Researcher: The target is a DUF4376 domain-containing protein from Oscillospiraceae, and the binder is a 63-residue miniprotein.

Target sequence: MKIIKFQIVSEKNYGTEEKPDLRQVFNDKQCKYTETAYADALKEAYNGEVTVEDIPDTRPLHEIKSERQAENKAALAAWLASHPLTWLDGKRYGVEEQDQNELALNLMQYQANKAAGQPAVLEWHAQKEECRAFEEPEYTALSIAISAYVYPYRRYQEKIKAAIYNARTAEAVEAVVIDYAGVIVEEGDADV

Starting binder: SEEQAKAFFRRFLRYGRETGLPEEAEELAVELLAFILVKLEGLSPEEAERRAEEFMEEWRRRR

Every structure here is computed, and each effect comes from comparing the interface scores a structure prediction model gives, not from a measurement. The first variant carries one substitution, E18F, on the binder's helix 1. What does E18 touch, and what happens when it changes?

Modeller: In the starting design, which is our first reference, binder E18 packs against the target's Y151 and forms a salt bridge with the target's R155. E18F is computed to be strongly unfavorable, so the reference stays as it is. The model no longer places F18 with confidence, so no new contacts can be read. The likely reason is charge: phenylalanine has none to offer R155.

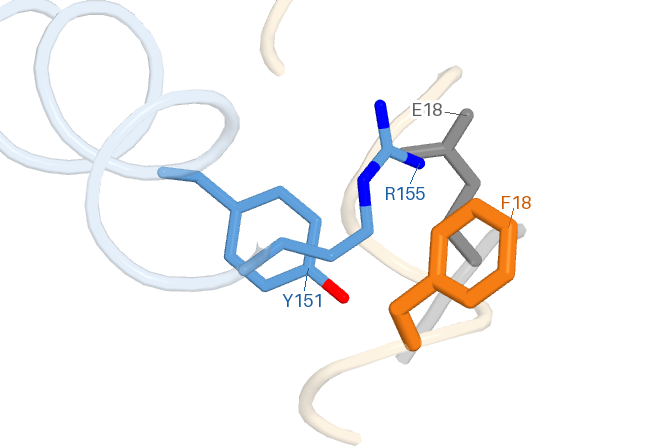
Close-up of E18F, with the old side chain in gray, the new one in orange and the target's Y151 and R155 in blue. In every panel, a dashed line is a polar contact in that particular model; the text counts only contacts that most of the models share.

Researcher: Next is F8H, also on helix 1. What surrounds that position?

Modeller: A largely greasy patch of the target: F8 packs on L85, W87, L88 and A145. The F8H variant scores above the reference, a plain gain, and becomes the new reference. H8 rests on the same four target residues, while binder I36, on helix 2, loses its contact with the target's A141. The contacts therefore don't explain the gain. At most, they show that a smaller, more polar aromatic ring can still cover this patch.

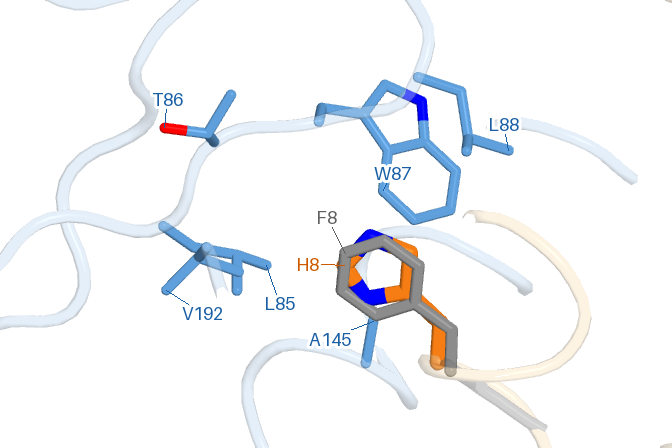
Close-up of F8H beside the target's L85, W87, L88 and A145.

Researcher: Now a pair, R14Y on helix 1 and F35Y on helix 2. What do the old residues do?

Modeller: Binder R14 packs on the target's E186, and binder F35 packs on the target's E135, P137 and E138. Together the two substitutions are predicted to be beneficial, again by a plain margin, and both are carried forward. Each tyrosine keeps the packing of the residue it replaces. Elsewhere, binder A7 now packs on the target's G188, and binder R10 hydrogen-bonds to the backbone of G188 and packs on A190. Tyrosine pairs an aromatic face with a polar hydroxyl, which plausibly suits surfaces that mix carbon and acid, but this variant can't say which substitution matters more.

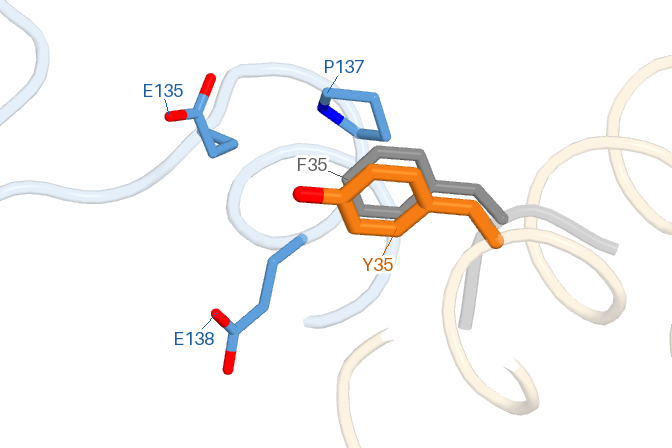
Close-up of F35Y beside the target's E135, P137 and E138.

Researcher: Back to position 18, with E18Y this time. Does the glutamate still do the same job in the new reference?

Modeller: It does, and more: E18 packs on the target's Y151, hydrogen-bonds to it, and keeps the salt bridge with R155. With E18Y, predicted affinity is much lower, and the reference stands. Y18 still packs on Y151, but the hydrogen bond and the salt bridge are both gone. Aromatic packing apparently doesn't make up for the lost negative charge.

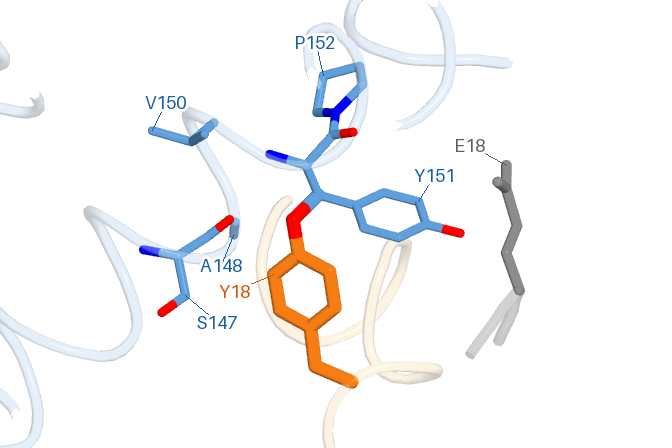
Close-up of E18Y, the old binder laid onto the new pose, with the target's Y151 and its neighbors A148 and P152.

Researcher: The next substitution is R11I, one helical turn before Y15. What does R11 contact?

Modeller: Two acidic target residues, E186 and E187. The variant scores far below the reference and is dropped. I11 packs on A148 and E187 but loses E186, and binder E18 loses its contacts with Y151 as well. An uncharged side chain is probably a poor partner for a pair of glutamates, even though isoleucine finds some greasy contact on A148.

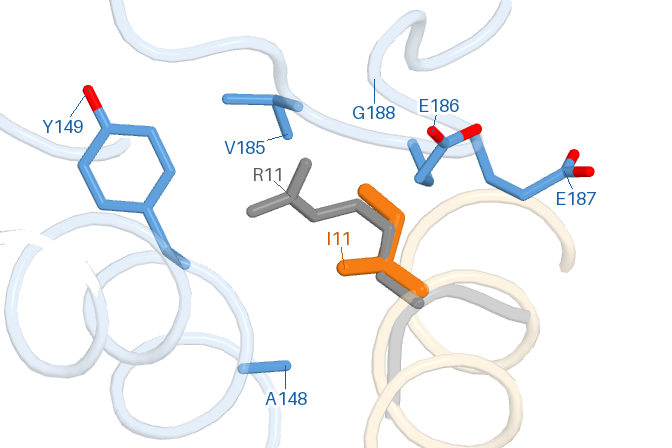
Close-up of R11I beside the target's A148, E186 and E187.

Researcher: R62L moves us to helix 3, close to the binder's C-terminus. Is R62 really part of the interface?

Modeller: Yes, it packs on the target's A190 and D191. The substitution is computed to be unfavorable, by a plain rather than a large margin, so R62 stays. L62 makes no steady contact with the target, and binder R10 loses its hold on G188. Leucine has no positive charge to set against D191, which is the simplest reading of the loss.

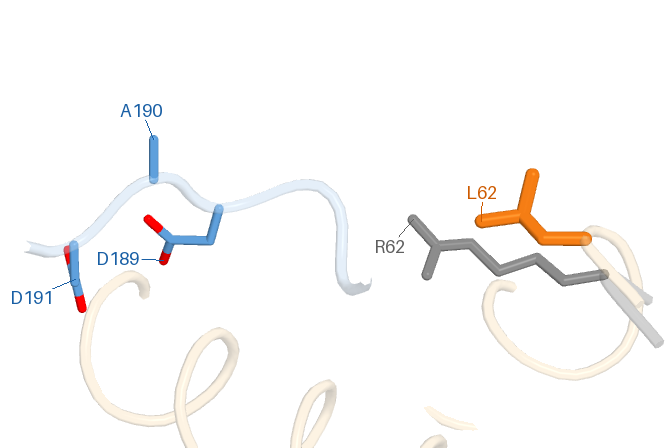
Close-up of R62L beside the target's A190 and D191.

Researcher: Y14T revisits one of the tyrosines brought in earlier. What is at stake there?

Modeller: Y14's packing on the target's E186. Predicted affinity is lower for Y14T, plainly but not drastically, and the reference keeps its tyrosine. T14 hardly reaches E186, and R10 loses its packing on G188 and A190. Size is the likely issue, since threonine is much shorter than tyrosine and has no ring.

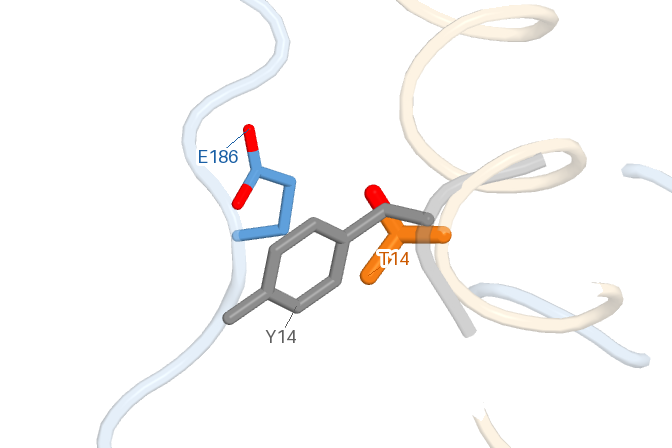
Close-up of Y14T beside the target's E186.

Researcher: Another pair, both on helix 1: Q4F and A7Y. Where do Q4 and A7 sit?

Modeller: Q4 is at the margin, only grazing the target's L88, while A7 packs on the target's G188. The double variant is predicted to be strongly deleterious, and neither substitution is kept. F4 does gain packing on T86 and L88. Y7, however, has only a slight contact with E187, and R10 loses both its hydrogen bond to the G188 backbone and its packing on G188 and A190. A bulky ring at position 7 may crowd the close approach to G188, but the two changes came together, so the blame can't be assigned.

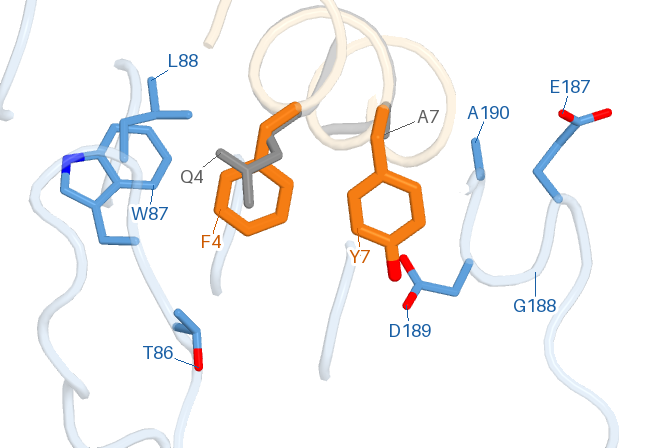
Close-up of Q4F and A7Y beside the target's T86, L88, E187 and G188.

Researcher: F12G comes with Y35F, which restores the earlier phenylalanine on helix 2. What do F12 and Y35 touch?

Modeller: F12 packs on the target's I144, and Y35 on E135, P137 and E138. This variant scores far below the reference, which is unchanged. The whole pose shifts: G12 only brushes I144 and A148, F35 keeps E135 and P137 but loses E138, and H8 loses A145. Removing a large greasy side chain next to I144 is a plausible cause, though Y35F could contribute too.

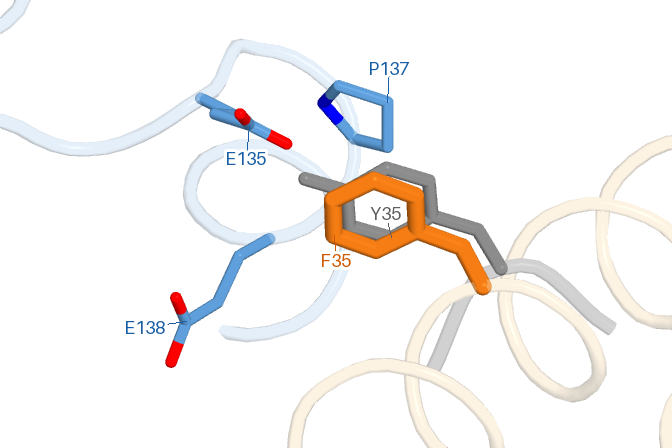
Close-up of Y35F beside the target's E135, P137 and E138.

Researcher: R10H next. R10 keeps coming up as a residue that loses contacts, so what does it do in the reference?

Modeller: It hydrogen-bonds to the backbone of the target's G188 and packs on G188 and A190. R10H is predicted to be deleterious by a plain margin, so the arginine stays. H10 comes only lightly near E187 and D189, and A7 loses G188. Histidine is shorter and carries less positive charge, which probably leaves it a weaker partner for this acidic loop.

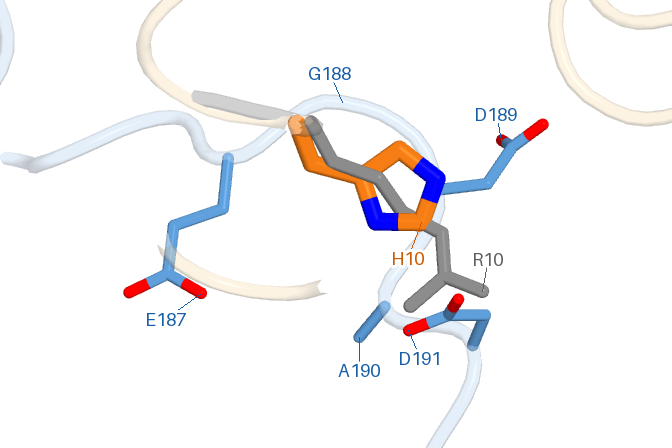
Close-up of R10H beside the target's E187, G188, D189 and A190.

Researcher: Then Y15L together with E18N. What does Y15 contribute?

Modeller: A good deal: it packs on the target's A148, Y151, P152 and E186 and hydrogen-bonds to the backbone of E186. E18 has its usual contacts with Y151 and R155. The pair is computed to be highly unfavorable, and the reference holds. L15 packs on S147, A148 and Y151 but gives up P152, E186 and the hydrogen bond, while N18 keeps only its packing on Y151. Both changes remove polar partners, leucine by having no polar group and asparagine by having no charge, and the variant doesn't separate their effects.

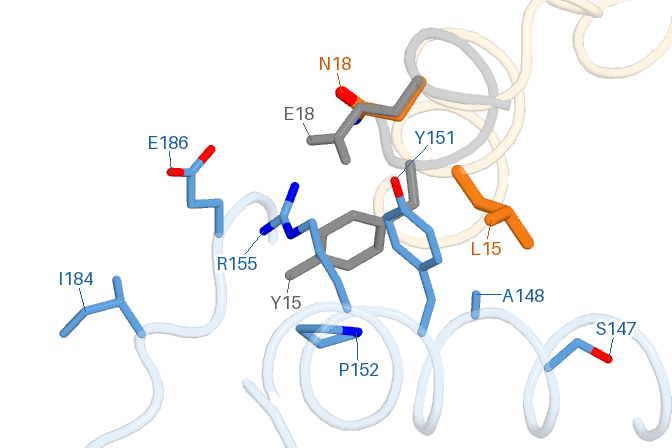
Close-up of Y15L and E18N beside the target's A148, Y151, P152, R155 and E186.

Researcher: Let's take F12G alone, with Y35 left in place.

Modeller: The contact in question is again F12 on the target's I144. The single substitution scores far below the reference, so F12 remains. The model gives no trustworthy placement for G12, and its contacts can't be described. Still, this result shows that F12G is damaging by itself in the predictions, and the loss of greasy bulk facing I144 is the natural explanation. It leaves the effect of Y35F unknown.

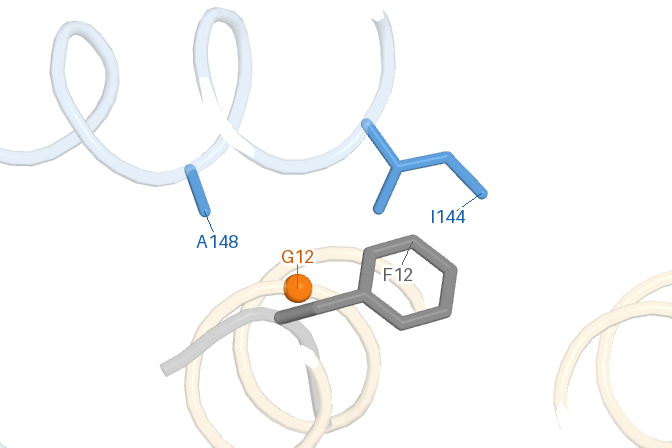
Close-up of F12G beside the target's I144 and A148.

Researcher: A7N and F9L are paired next. Does F9 also face I144?

Modeller: It does, packing on the target's I144 from helix 1, while A7 packs on G188. Predicted affinity is much lower with both substitutions, and neither is adopted. N7 is only loosely near D189, L9 only loosely near I144, and R10 again loses G188 and A190. Binder L32 picks up contacts with A141 and I144, without rescuing the variant. Leucine is smaller than phenylalanine and may fill the space by I144 less well, but A7N could share the blame.

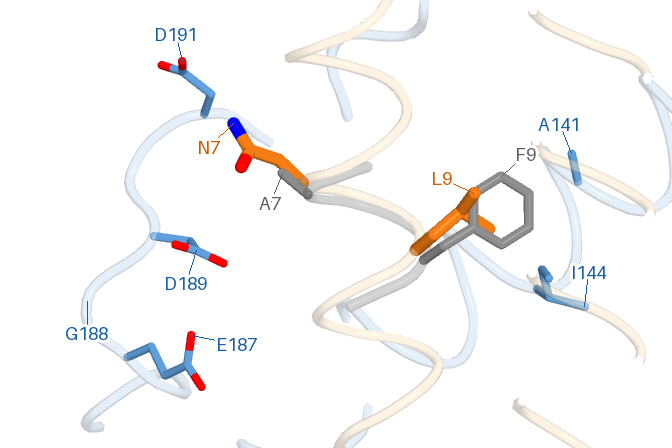
Close-up of A7N and F9L beside the target's I144, G188 and D189.

Researcher: A7E with E18M puts an acid at position 7 and removes one at 18. What follows?

Modeller: The old contacts are A7 on the target's G188, and E18 on Y151 and R155. The variant is predicted to be strongly deleterious, and the reference is kept. E7 packs on the target's E187, placing two negative charges close together, and M18 packs on Y151 without the bond to R155. Both ends of the helix thus have an unfavorable charge change, and the prediction can't divide the loss between them.

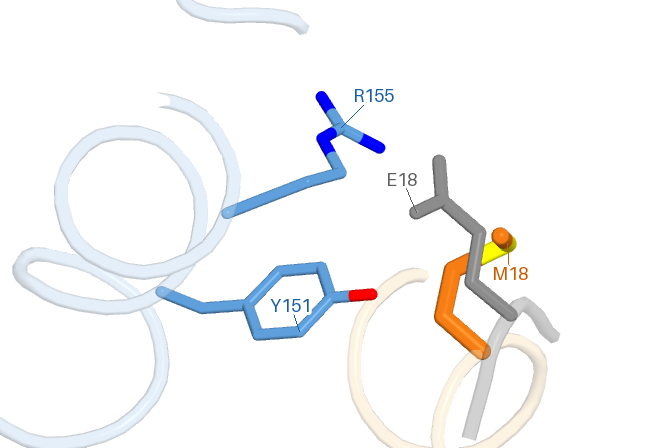
Close-up of E18M beside the target's Y151 and R155.

Researcher: E18K reverses the charge at position 18. How does that compare?

Modeller: E18 starts with its hydrogen bond to the target's Y151 and its salt bridge to R155. E18K is computed to be very unfavorable, so the glutamate stays. K18 scarcely meets R155 and loses Y151. Two positive charges repel, which fits the result well.

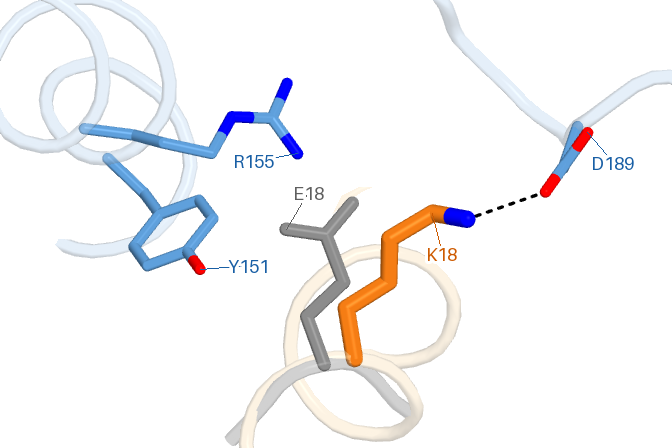
Close-up of E18K beside the target's Y151 and R155.

Researcher: H8Y and E18R go in together. Might a larger ring at position 8 help?

Modeller: H8 packs on the target's L85, W87, L88 and A145, and E18 on Y151 and R155 as before. The combination scores far below the reference, and both old residues stay. Y8 keeps W87, L88 and A145 but loses L85. R18 still packs on Y151, yet it puts a positive charge where R155 already has one. That clash of charge is a likely contributor, so the variant gives no clean verdict on tyrosine at position 8.

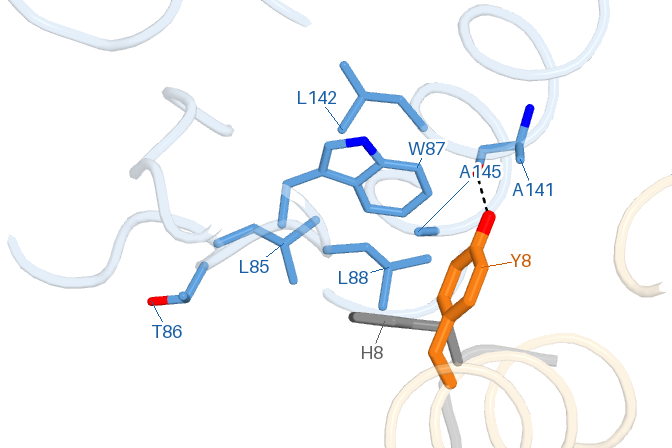
Close-up of H8Y beside the target's L85, W87, L88 and A145.

Researcher: L40Y is on helix 2. What does L40 do now?

Modeller: It packs on the target's L88 and nothing else. The substitution is predicted to be beneficial, a plain gain, and L40Y enters the reference. Y40 keeps L88, adds packing on D89 and E138, and hydrogen-bonds to E138. Its neighbor K39 also gains a salt bridge with E138. Tyrosine probably works here because it offers both a greasy ring and a polar group at a spot where the target has both kinds of surface.

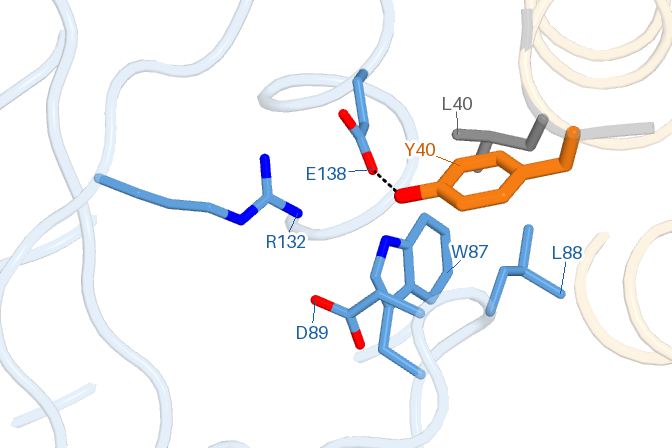
Close-up of L40Y beside the target's L88, D89 and E138.

Researcher: The last variant is F9Y. Does the same logic carry over to position 9?

Modeller: F9 packs on the target's I144, a purely greasy neighbor. F9Y is computed to be highly unfavorable, and the reference keeps F9. Y9 only skims A141 and loses I144, even though Y40 gains contact with W87. A hydroxyl group is likely unwelcome beside I144, where no polar partner appears.

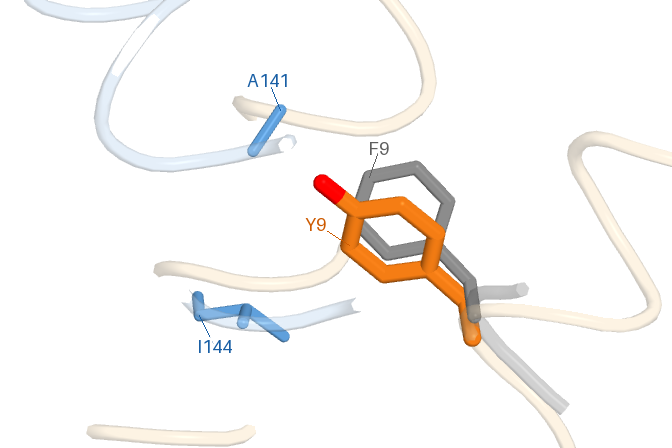
Close-up of F9Y beside the target's A141 and I144.

Researcher: So which design finishes on top?

Modeller: The reference after L40Y. It differs from the starting binder by F8H, R14Y, F35Y and L40Y, and it scores far above that start in the predictions.

Final binder: SEEQAKAHFRRFLYYGRETGLPEEAEELAVELLAYILVKYEGLSPEEAERRAEEFMEEWRRRR

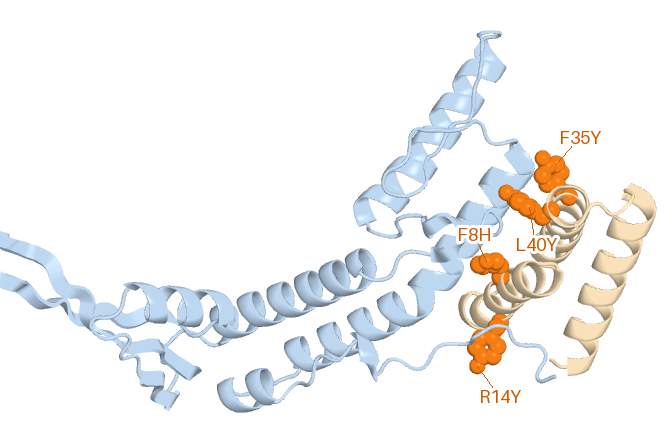
The whole final complex, target in pale blue and binder in pale orange, with H8, Y14, Y35 and Y40 as orange spheres.

Researcher: What, then, does this target want from a binder?

Modeller: The predictions favor a helix 1 that matches three kinds of surface. Facing the target's I144, positions 9 and 12 call for phenylalanine. Glycine at 12 and tyrosine at 9 each score far lower alone, and leucine at 9 does no better in its pair.

Position 18 calls for a negative charge to meet R155 beside Y151. Phenylalanine, tyrosine and lysine all fail there as single substitutions, and asparagine, methionine and arginine appear only in failing pairs. Aspartate is untested.

Along the target's acidic stretch from E186 to D191, the predictions favor arginine at 10, 11 and 62. Of the three replacements tried, R11I costs the most. A7 seems best left small: asparagine, glutamate and tyrosine there all come with large losses, though always alongside another change.

Researcher: And the tyrosines?

Modeller: They are favored where greasy surface or aromatic packing meets polar groups. Y40 is the clearest case, bridging L88 and E138. Y14 is preferred to threonine against E186, but its gain over arginine comes bundled with F35Y, so neither is proven separately. Y15 touches many target residues, yet its only replacement is tested together with E18N. H8 is preferred to phenylalanine against L85, W87, L88 and A145, for reasons the contacts don't show.

What to avoid is clearer: losing the acid at 18, stripping positive charge from the side facing the acidic loop, and shrinking or adding polarity to the aromatics on I144. All of this describes predicted binding, and whether any of these designs binds in reality is unknown.